# Shaping a nanobody against the flagellar chaperone FliS

A tyrosine stands in the middle of a helical face of FliS, a bacterial chaperone for flagellar secretion, with leucines to one side and charged residues around it. This face is the site approached by a 112-residue nanobody. Every structure and every effect on binding described here comes from computer modelling, and none has been measured.

The target sequence is: MYNARVKNYQREALKTRVAGADRYEIIQMLMAGAVEKMVLAKVSIEKRHLEAKAEHISKASAIIEALRGSLDFEVGGEVTENLYALYSYMLDRLLDASMQNDPAIVDEVSNLLKEIKSAWDAIPIDVRKQTLDANGADANVG

The starting nanobody is: EVQLVESGGGLVQAGGSLRLSCVASGIISDTKFMAWYRQPPGNERDWVATIHSDFTFYADSVKGRFTVSRDNAKNTLYLQMNSLEPEDTATYYCWDDRRRIWGQGTLVTVSS

Predicted starting complex, target first:
Amino acid sequence: MYNARVKNYQREALKTRVAGADRYEIIQMLMAGAVEKMVLAKVSIEKRHLEAKAEHISKASAIIEALRGSLDFEVGGEVTENLYALYSYMLDRLLDASMQNDPAIVDEVSNLLKEIKSAWDAIPIDVRKQTLDANGADANVG
Amino acid sequence: EVQLVESGGGLVQAGGSLRLSCVASGIISDTKFMAWYRQPPGNERDWVATIHSDFTFYADSVKGRFTVSRDNAKNTLYLQMNSLEPEDTATYYCWDDRRRIWGQGTLVTVSS
């Protein structure tokens, strides 16, 4: 019983540490979520469910904006600049896809993000911990 | 005004190769992203490849067979297509993201 209140404080402290240590995992989940919304958007366009398409594209765009906003230019250099440009391109293309109801453009953006996610997923665990401990940047995402 | 003109399409047998060109009437070195799309006869448009600097991205259906590249000095985007299959039959279009324009298309027909 009393352990529950102490465990809650310890749990919140652990969540803070896990969130910091698992930044790579959180970004993986964001990327997977955005890909999921784009798959749903593509299906919605094909079925002419335009309100659902708009919602799915809006959610995918919000996730991609968050990924772009998470970039650290002070430690990333040219790789970070290229990734920022790539996310910005994706956002512009998602707007195009929605305005034109073009599932091929959604497919382009989805596959671009899958490539980024594949590179992110391939970072070795010891490199993830070293990068998080040193600077918190995702310099290995290309 | 910049215009994009695709060329290099034609009739080729399965297993063959073609190289498509997309020539811009203006400078493309300030365009960060360019892409190839295709539209098979009577079907929806498909994404093929995107290029940004030295980074290239491909649809799964063409990965390993197609190569996108660009020559900024010639203001030209290329698509090298190897091991062509009848399913690659389509009109191929290039996209210039900075100017938000499509080319007019070049027809590729792959016979079995």
């Amino acid at each position: 019983m009393y352990n529950a209140r102490v465990k809650n404080y310890q749990r919140e402290a652990l969540k803070t540490r896990v969130a910091g240590a698992d930044r790579y995992e959180i970004i993986q989940m964001l990327m997977a979520g955005a890909v999921e919304k784009m798959v749903l958007a593509k299906v919605s366009i094909e079925k002419r469910h335009l309100e659902a398409k708009a919602e799915h594209i809006s959610k995918a765009s919000a996730i991609i904006e968050a990924l772009r906003g998470s970039l650290d230019f002070e430690v990333g250099g040219e790789v970070t600049e290229n990734l920022y440009a790539l996310y910005s391109y994706m956002l512009d293309r998602l707007l195009d896809a929605s305005m034109q109801n073009d599932p091929a453009i959604v497919d382009e953006v989805s596959n671009l993000l899958k490539e980024i996610k594949s590179a992110w997923d391939a970072i070795p665990i010891d490199v993830r911990k070293q990068t998080l401990d040193a600077n918190g940047a995702d310099a290995n995402v290309g | 005004e910049v215009q994009l003109v695709e060329s290099g399409g034609g009739l080729v047998q399965a297993g063959g190769s073609l190289r498509l060109s997309c020539v811009a009437s203006g400078i493309i070195s300030d365009t960060k992203f360019m892409a190839w799309y295709r539209q098979p006869p009577g079907n929806e448009r498909d994404w093929v490849a995107t290029i940004h600097s030295d980074f290239t991205f491909y649809a799964d259906s063409v990965k390993g067979r197609f190569t996108v590249s660009r020559d900024n000095a010639k203001n030209t985007l290329y698509l090298q297509m190897n091991s062509l299959e009848p399913e690659d039959t389509a009109t191929y279009y290039c996209w210039d993201d900075r100017r938000r324009i499509w080319g007019q298309g070049t027809l590729v027909t792959v016979s079995s």

Residues are numbered sequentially along each chain, without an antibody numbering scheme. In the starting model, the target's central tyrosine, Tyr89, is met by the binder's Phe33 in CDR1, Thr50 in CDR2 and Asp97 in CDR3. The binder's framework also takes part: Tyr37 hydrogen-bonds to the target's Arg93 and Glu108, while Arg45 and Lys63 form salt bridges with the target's Asp102 and Glu115, respectively. Each trial alters the best design so far, called the reference, and is compared with it.

Trial 1. Tyrosine in place of Phe57, in CDR2, is a predicted gain for binding. The phenylalanine lies against the target's Leu86, Leu112 and Glu115, and the tyrosine keeps Leu112 and Glu115 but gives up Leu86. Elsewhere, the binder's His52 comes to rest on the target's Asn82, and its Arg100 moves near the like charge of the target's Arg93. A ring with a hydroxyl may suit a boundary between leucine and glutamate, but these mixed changes do not clearly explain the gain. The variant becomes the reference.

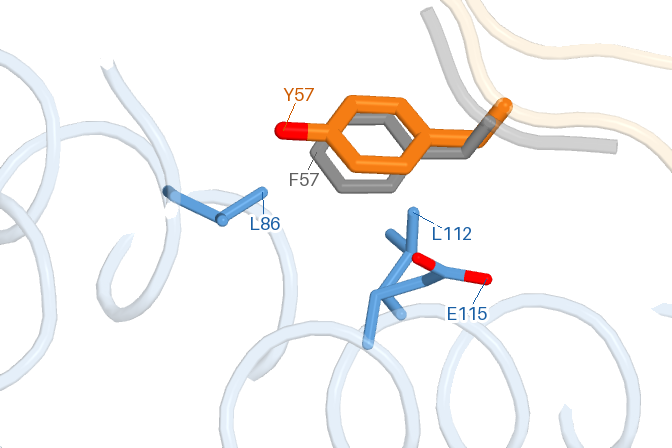
Tyrosine in place of Phe57 beside the target's Leu86, Leu112 and Glu115, with the old side chain gray, the new one orange and target residues blue. These views use one predicted model apiece and draw its polar contacts as dashes; the text goes by what most predictions agree on, which may be fewer bonds.

Trial 2. With aspartate in place of Lys32, in CDR1, predicted binding falls far short of the reference. The lysine has no lasting contact with the target, yet the variant cannot be placed reliably on FliS, so the contacts offer no explanation. Reversing a charge near such an acidic face may be unfavorable, or the loop carrying Phe33 may be disturbed. The lysine stays.

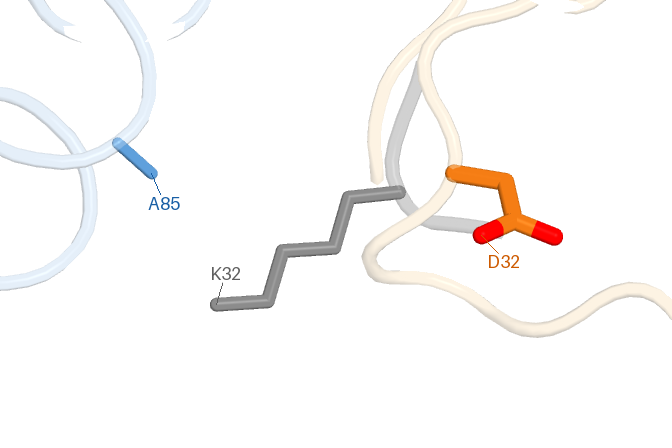
Aspartate in place of Lys32, overlaid on the reference pose near the target's Ala85.

Trial 3. For the variant with leucine in place of both Phe33 and Thr50 and tyrosine in place of Arg100, the interface is predicted to bind far worse. In the reference, Phe33 covers the target's Ala85, Leu86 and Tyr89, Thr50 touches Tyr89 and hydrogen-bonds to Glu108, and Arg100 of CDR3 forms a salt bridge with Asp96. The variant has no dependable binding position. It gives up a ring, a hydroxyl and a positive charge together, so the loss cannot be assigned to any one, and none of the replacements is kept.

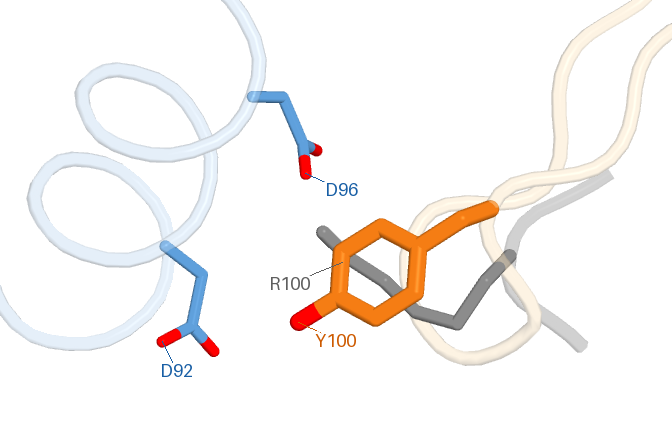
Tyrosine in place of Arg100, overlaid on the reference pose with the target's Asp92 and Asp96.

Trial 4. Swap in phenylalanine for His52, in CDR2, and the nanobody is expected to be a much weaker binder. The histidine rests on the target's Asn82, as does the binder's nearby Phe55, whereas the variant settles into no clear arrangement. Phenylalanine is larger and lacks histidine's hydrogen-bonding nitrogens, and it may fit poorly among the loop's present neighbors. The reference is unchanged.

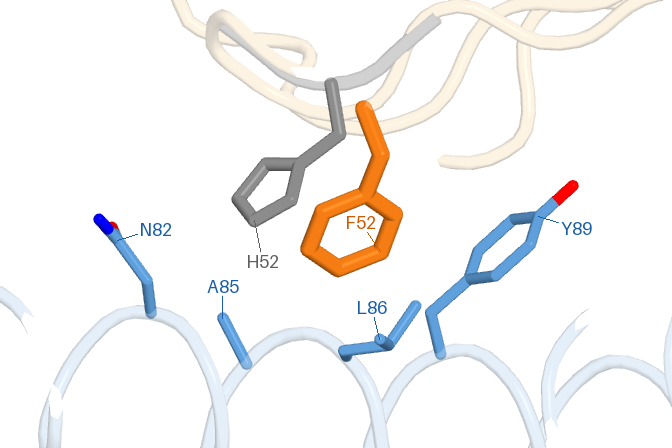
Phenylalanine in place of His52, overlaid on the reference pose with the target's Asn82, Ala85, Leu86 and Tyr89.

Trial 5. Consider isoleucine in place of Phe33, valine in place of His52 and leucine in place of Phe55. Relative to the reference, predicted affinity is lowered. The original rings cover the target's surface from Asn82 to Tyr89, but the variant docks differently: Ile33 meets the target's Leu30 and Ala66, Val52 meets Leu30, and Leu55 meets Lys59 and Ile63. Smaller aliphatic side chains can still find nonpolar partners, though together they apparently fail to hold the original site. This combination is set aside.

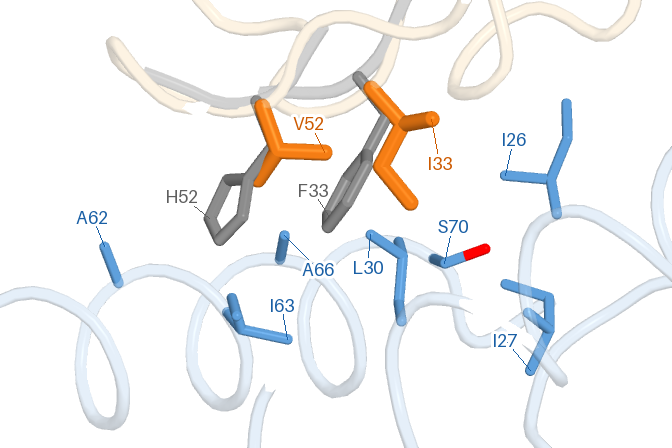
Isoleucine in place of Phe33 and valine in place of His52, with the reference overlaid on the variant's pose among target residues including Leu30, Ile63 and Ala66.

Trial 6. Leucine in place of Phe55, on its own, renders the binder more potent at binding the target in the model. Both side chains lie against the target's Asn82, so no new partner accounts for the gain. Perhaps leucine supplies enough nonpolar surface while taking up less room in CDR2. The same replacement was part of the poorer variant in trial 5, which shows how little a combination says about each of its members. Leu55 is carried into the new reference.

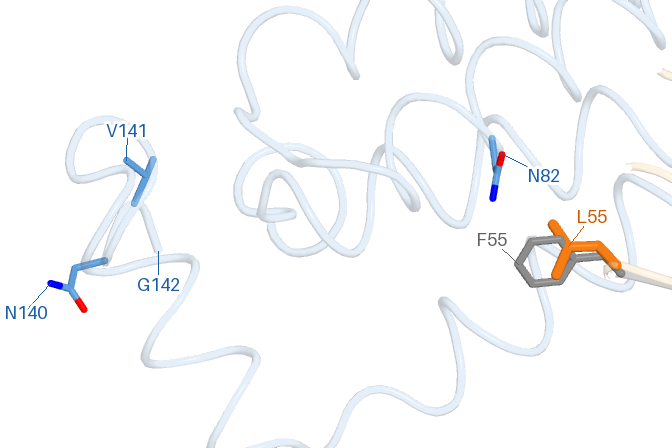
Leucine in place of Phe55, with the target's Asn82, Asn140, Val141 and Gly142.

Trial 7. The combination of valine in place of Phe33 and tyrosine in place of both Trp95 and Arg100 is a large predicted loss for binding. In the reference, Phe33 covers the patch around the target's Tyr89, Trp95 of CDR3 lies along the target's Arg93, and Arg100 pairs with the target's Asp96. The model finds no convincing placement for the variant. Reduced packing and the missing positive charge are both plausible causes, and this trial cannot separate them. The reference stands.

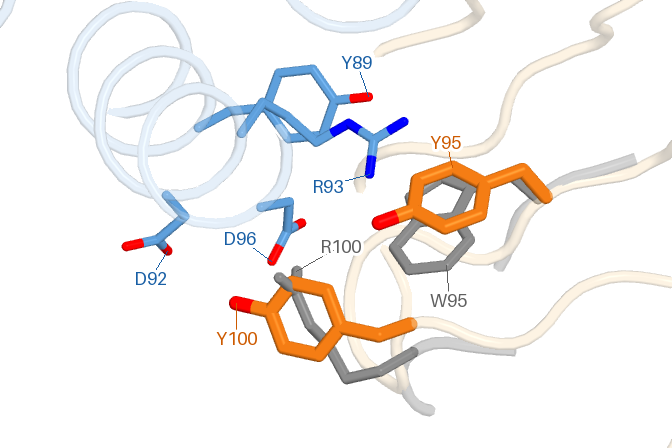
Tyrosine in place of both Arg100 and Trp95, overlaid on the reference pose with the target's Tyr89, Asp92, Arg93 and Asp96.

Trial 8. The variant with phenylalanine in place of His52, now alongside Leu55, underperforms the reference in predicted binding. The new ring keeps histidine's contact with the target's Asn82 and extends to Ala85, but the binder's Leu55 loses its own contact with Asn82. One contact thus seems to be traded for another. The loss is milder than in trial 4, which suggests that a smaller residue at 55 leaves more room for the ring. His52 is retained.

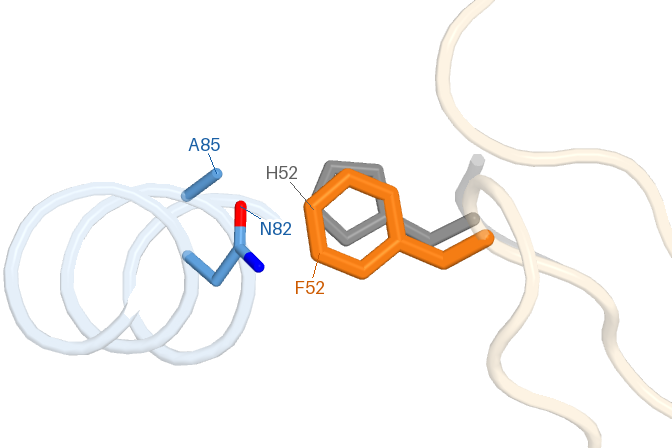
Phenylalanine in place of His52, beside the target's Asn82 and Ala85.

Trial 9. For the variant with glutamine in place of Leu55, the modelled interface binds far worse. Leucine leans on the target's Asn82, and with glutamine the binder's position becomes uncertain. An amide might seem a natural partner for asparagine, but it pays a cost for leaving water unless its hydrogen bonds line up well. Since phenylalanine and leucine both support the pose, nonpolar character probably matters here, either for the contact or for the shape of the loop. Leu55 remains.

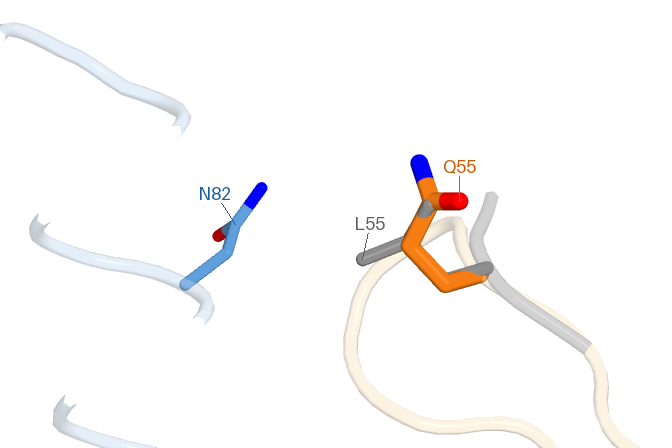
Glutamine in place of Leu55, overlaid on the reference pose at the target's Asn82.

Trial 10. Put glutamine in place of Trp95 and the nanobody ends up a much weaker binder by prediction. Tryptophan offers the target's Arg93 a broad, electron-rich ring, a good surface for a long, positively charged side chain. Glutamine offers nothing comparable, and no trustworthy complex emerges. Because this replacement is made alone, it points directly to the value of Trp95, which is kept.

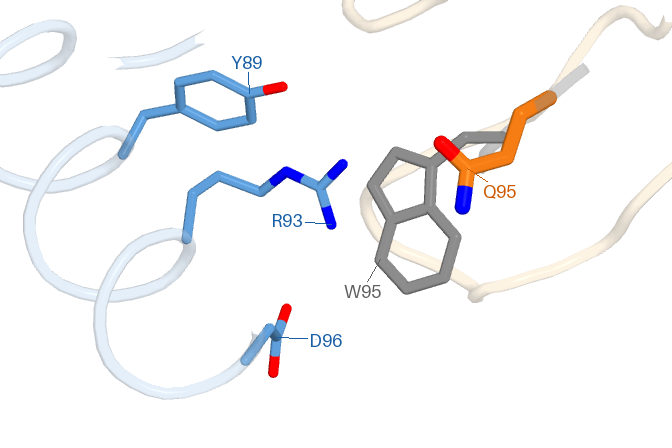
Glutamine in place of Trp95, with the target's Tyr89, Arg93 and Asp96.

Trial 11. Consider tyrosine in place of Thr50. The computed affinity for the target is sharply lowered. Threonine touches the target's Tyr89 while hydrogen-bonding to its Glu108, and the variant has no well-defined position on the target. Tyrosine also carries a hydroxyl, but at the far end of a rigid ring, so it probably overfills the space and misses the glutamate. The reference keeps Thr50.

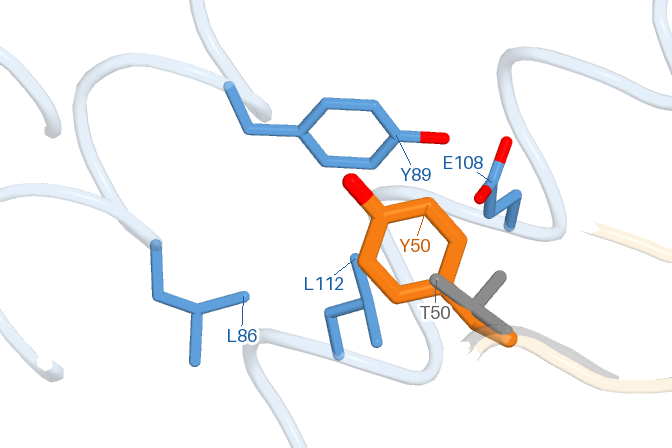
Tyrosine in place of Thr50, overlaid on the reference pose with the target's Leu86, Tyr89, Glu108 and Leu112.

Trial 12. Leucine in place of Phe33, tyrosine in place of Ala35 and aspartate in place of Tyr57 render the binder far less potent in predicted binding. In the reference, Ala35 of CDR1 just grazes the target's Tyr89 and Glu108, Phe33 covers Ala85, Leu86 and Tyr89, and Tyr57 lies on Leu112 and Glu115. The variant moves to another surface of the target. There Leu33 meets Val43 and Lys47, Tyr35 hydrogen-bonds to Ser44, and Asp57 forms salt bridges with Lys37 and Lys59 and a hydrogen bond with His56. Added bulk at 35 or an acid facing Glu115 could disfavor the original site, and the new polar contacts evidently do not compensate. All three replacements are dropped.

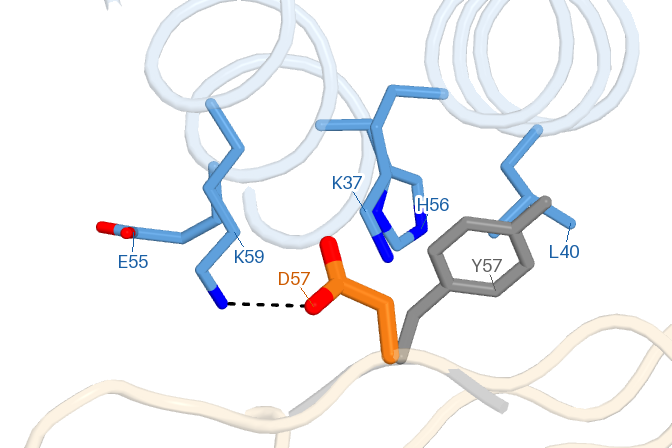
Aspartate in place of Tyr57, with the reference overlaid on the variant's pose near the target's Lys37, His56 and Lys59.

Trial 13. Phenylalanine in place of His52, lysine in place of Ser53 and phenylalanine in place of Tyr57, all in CDR2, are together a predicted gain for binding. Where histidine touched only the target's Asn82, Phe52 spans Asn82, Ala85 and Leu86. Serine had no stable partner, but Lys53 forms a salt bridge with the target's Glu78 and a hydrogen bond with Asn82. Phe57 regains Leu86 while holding Leu112 and Glu115. The binder's Trp47 also reaches the target's Leu112, although Arg45 loses its packing against the target's Ala104 and Leu55 leaves Asn82. Phe52 was unfavorable alone and Phe57 was earlier bettered by tyrosine, so the gain may come from the lysine or from the three acting together. The whole set passes into the new reference.

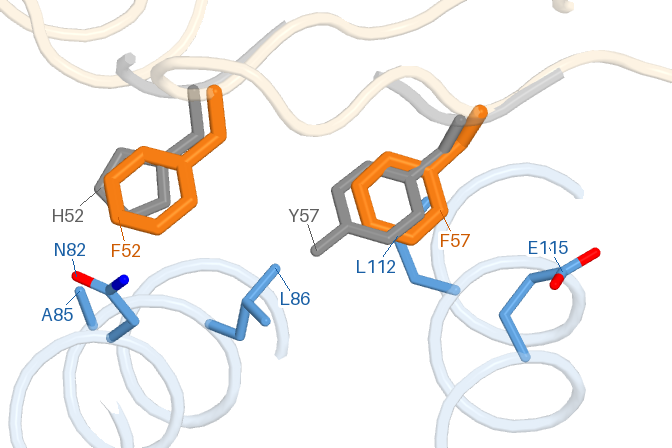
Phenylalanine in place of both Tyr57 and His52, with the target's Asn82, Ala85, Leu86, Leu112 and Glu115.

Trial 14. With leucine in place of Phe52, the variant's computed binding trails that of the reference. Leucine still reaches the target's Leu86 but no longer touches Asn82 or Ala85. In this version of the loop, a broad, flat ring seems to cover the helix better than a branched chain does. Phe52 stays.

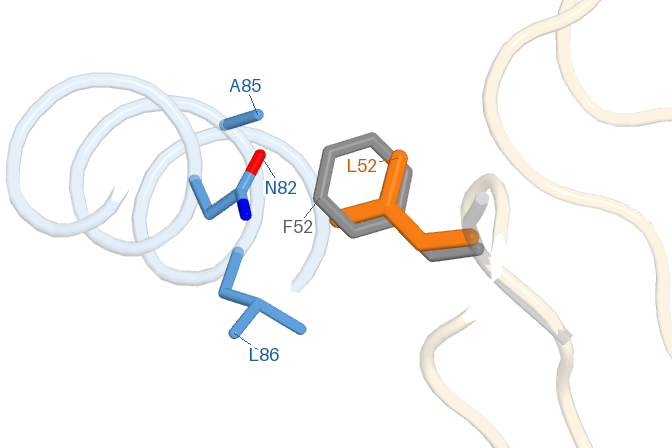
Leucine in place of Phe52, beside the target's Asn82, Ala85 and Leu86.

Trial 15. For the variant with methionine in place of Phe57, the interface is predicted to bind worse. Methionine keeps the target's Leu112 and Glu115 and loses Leu86. Tyrosine lost the same contact in trial 1 and was favored, so that loss alone is an incomplete explanation. More likely, a flexible chain fills this spot less well than either aromatic ring. Phe57 is retained.

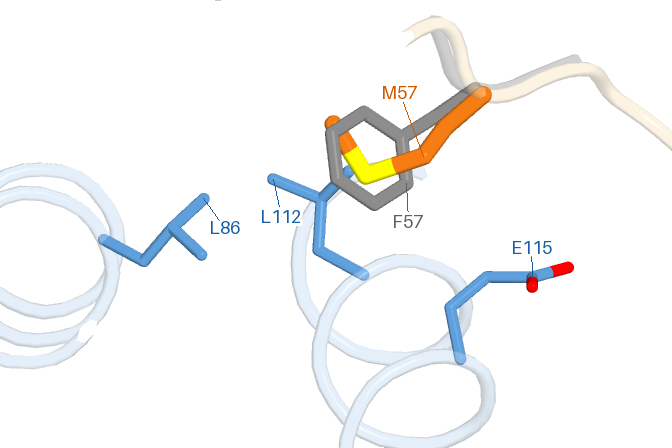
Methionine in place of Phe57, beside the target's Leu86, Leu112 and Glu115.

Trial 16. Swap in proline for Phe52 and threonine for both Lys53 and Asp97, and the model gives a weaker binder. Neither Pro52 nor Thr53 holds any persistent contact, so the packing over the target's Asn82, Ala85 and Leu86 disappears from this part of the loop, as do the polar bonds to Glu78 and Asn82. The binder's Trp47 also loses the target's Leu112. Thr97 touches the target's Tyr89 as aspartate did, and the binder's Arg100 no longer sits close to the target's Arg93. The lost CDR2 contacts are the likeliest cause, though no replacement is isolated here. The reference is unchanged.

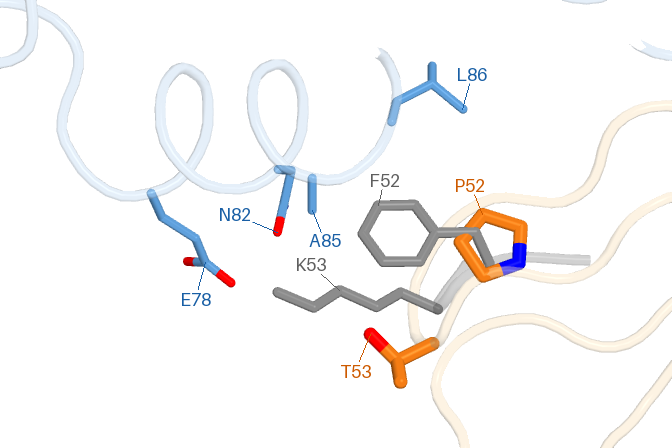
Proline in place of Phe52 and threonine in place of Lys53, with the target's Glu78, Asn82, Ala85 and Leu86.

Trial 17. Consider glutamate in place of Phe57. Predicted affinity drops far below that of the reference, and the model cannot settle on a bound arrangement. Where the ring covered the target's Leu86 and Leu112, a carboxylate would be shielded from water and lie beside the like charge of Glu115. This reading fits the poor showing of the Asp57 combination in trial 12. The phenylalanine remains.

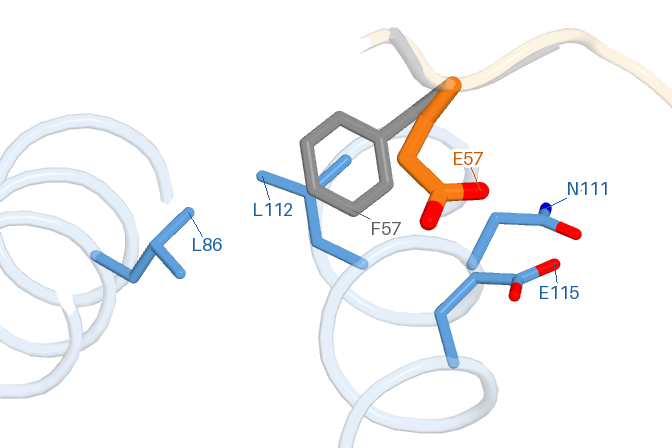
Glutamate in place of Phe57, overlaid on the reference pose with the target's Leu86, Asn111, Leu112 and Glu115.

Trial 18. Glycine in place of Phe33, aspartate in place of Thr50 and phenylalanine in place of Asp97 render the binder much less potent in modelled binding. All three original residues touch the target's Tyr89, and the variant has no reliable placement. Glycine removes a ring, aspartate would turn a negative charge toward the target's Glu108, and phenylalanine adds bulk to CDR3. Any of these could contribute, and none is adopted.

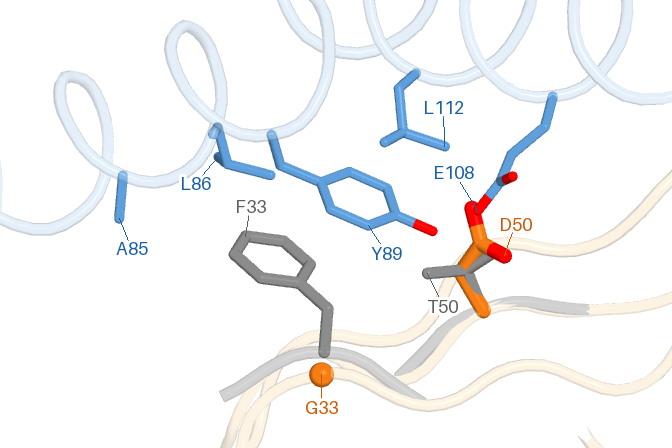
Aspartate in place of Thr50 and glycine in place of Phe33, overlaid on the reference pose with the target's Ala85, Leu86, Tyr89, Glu108 and Leu112.

The best design overall is the variant from trial 13. It differs from the start by Phe52, Lys53 and Leu55, with position 57 back at its original phenylalanine. It is predicted to bind far better than the starting nanobody, and its interface is modelled with confidence.

Its sequence is: EVQLVESGGGLVQAGGSLRLSCVASGIISDTKFMAWYRQPPGNERDWVATIFKDLTFYADSVKGRFTVSRDNAKNTLYLQMNSLEPEDTATYYCWDDRRRIWGQGTLVTVSS

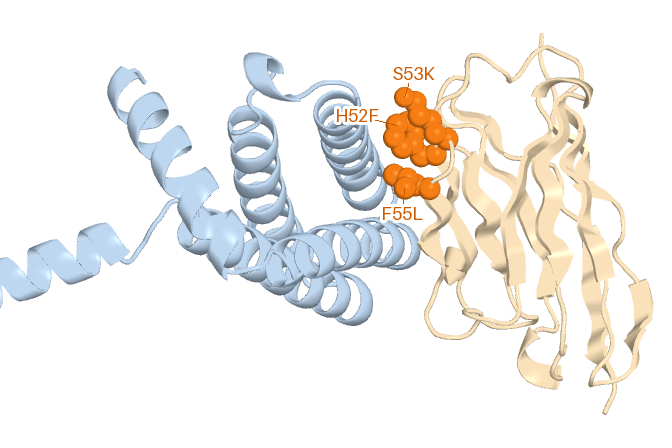
The whole final complex, with the target pale blue, the binder pale orange and the side chains that differ from the start shown as orange spheres.

For this face of FliS, the predictions favor aromatic cover over the target's Ala85, Leu86, Tyr89 and Leu112, supplied by the binder's positions 33, 52 and 57. Phe33 was only ever replaced in combinations, all unfavorable, so its own share is unresolved. Phenylalanine at 52 is favored only in the loop that also has Lys53 and Phe57. At the center, the predictions favor a small hydroxyl-bearing residue at 50 for the target's Glu108 and tryptophan at 95 for its Arg93. Leucine is the preferred residue at 55, even though it no longer touches the target in the final model.

Around this core, the favored design meets the target's acids with positive charges: Lys53 for Glu78, Arg100 for Asp96, Arg45 for Asp102 and Lys63 for Glu115. The framework's Tyr37 and Trp47 complete the interface, although no trial tests them. The predictions argue against acidic residues at binder positions 32 and 57, a bulky ring at 50, glutamine at 55 or 95, and stripping several aromatic side chains from the interface at once.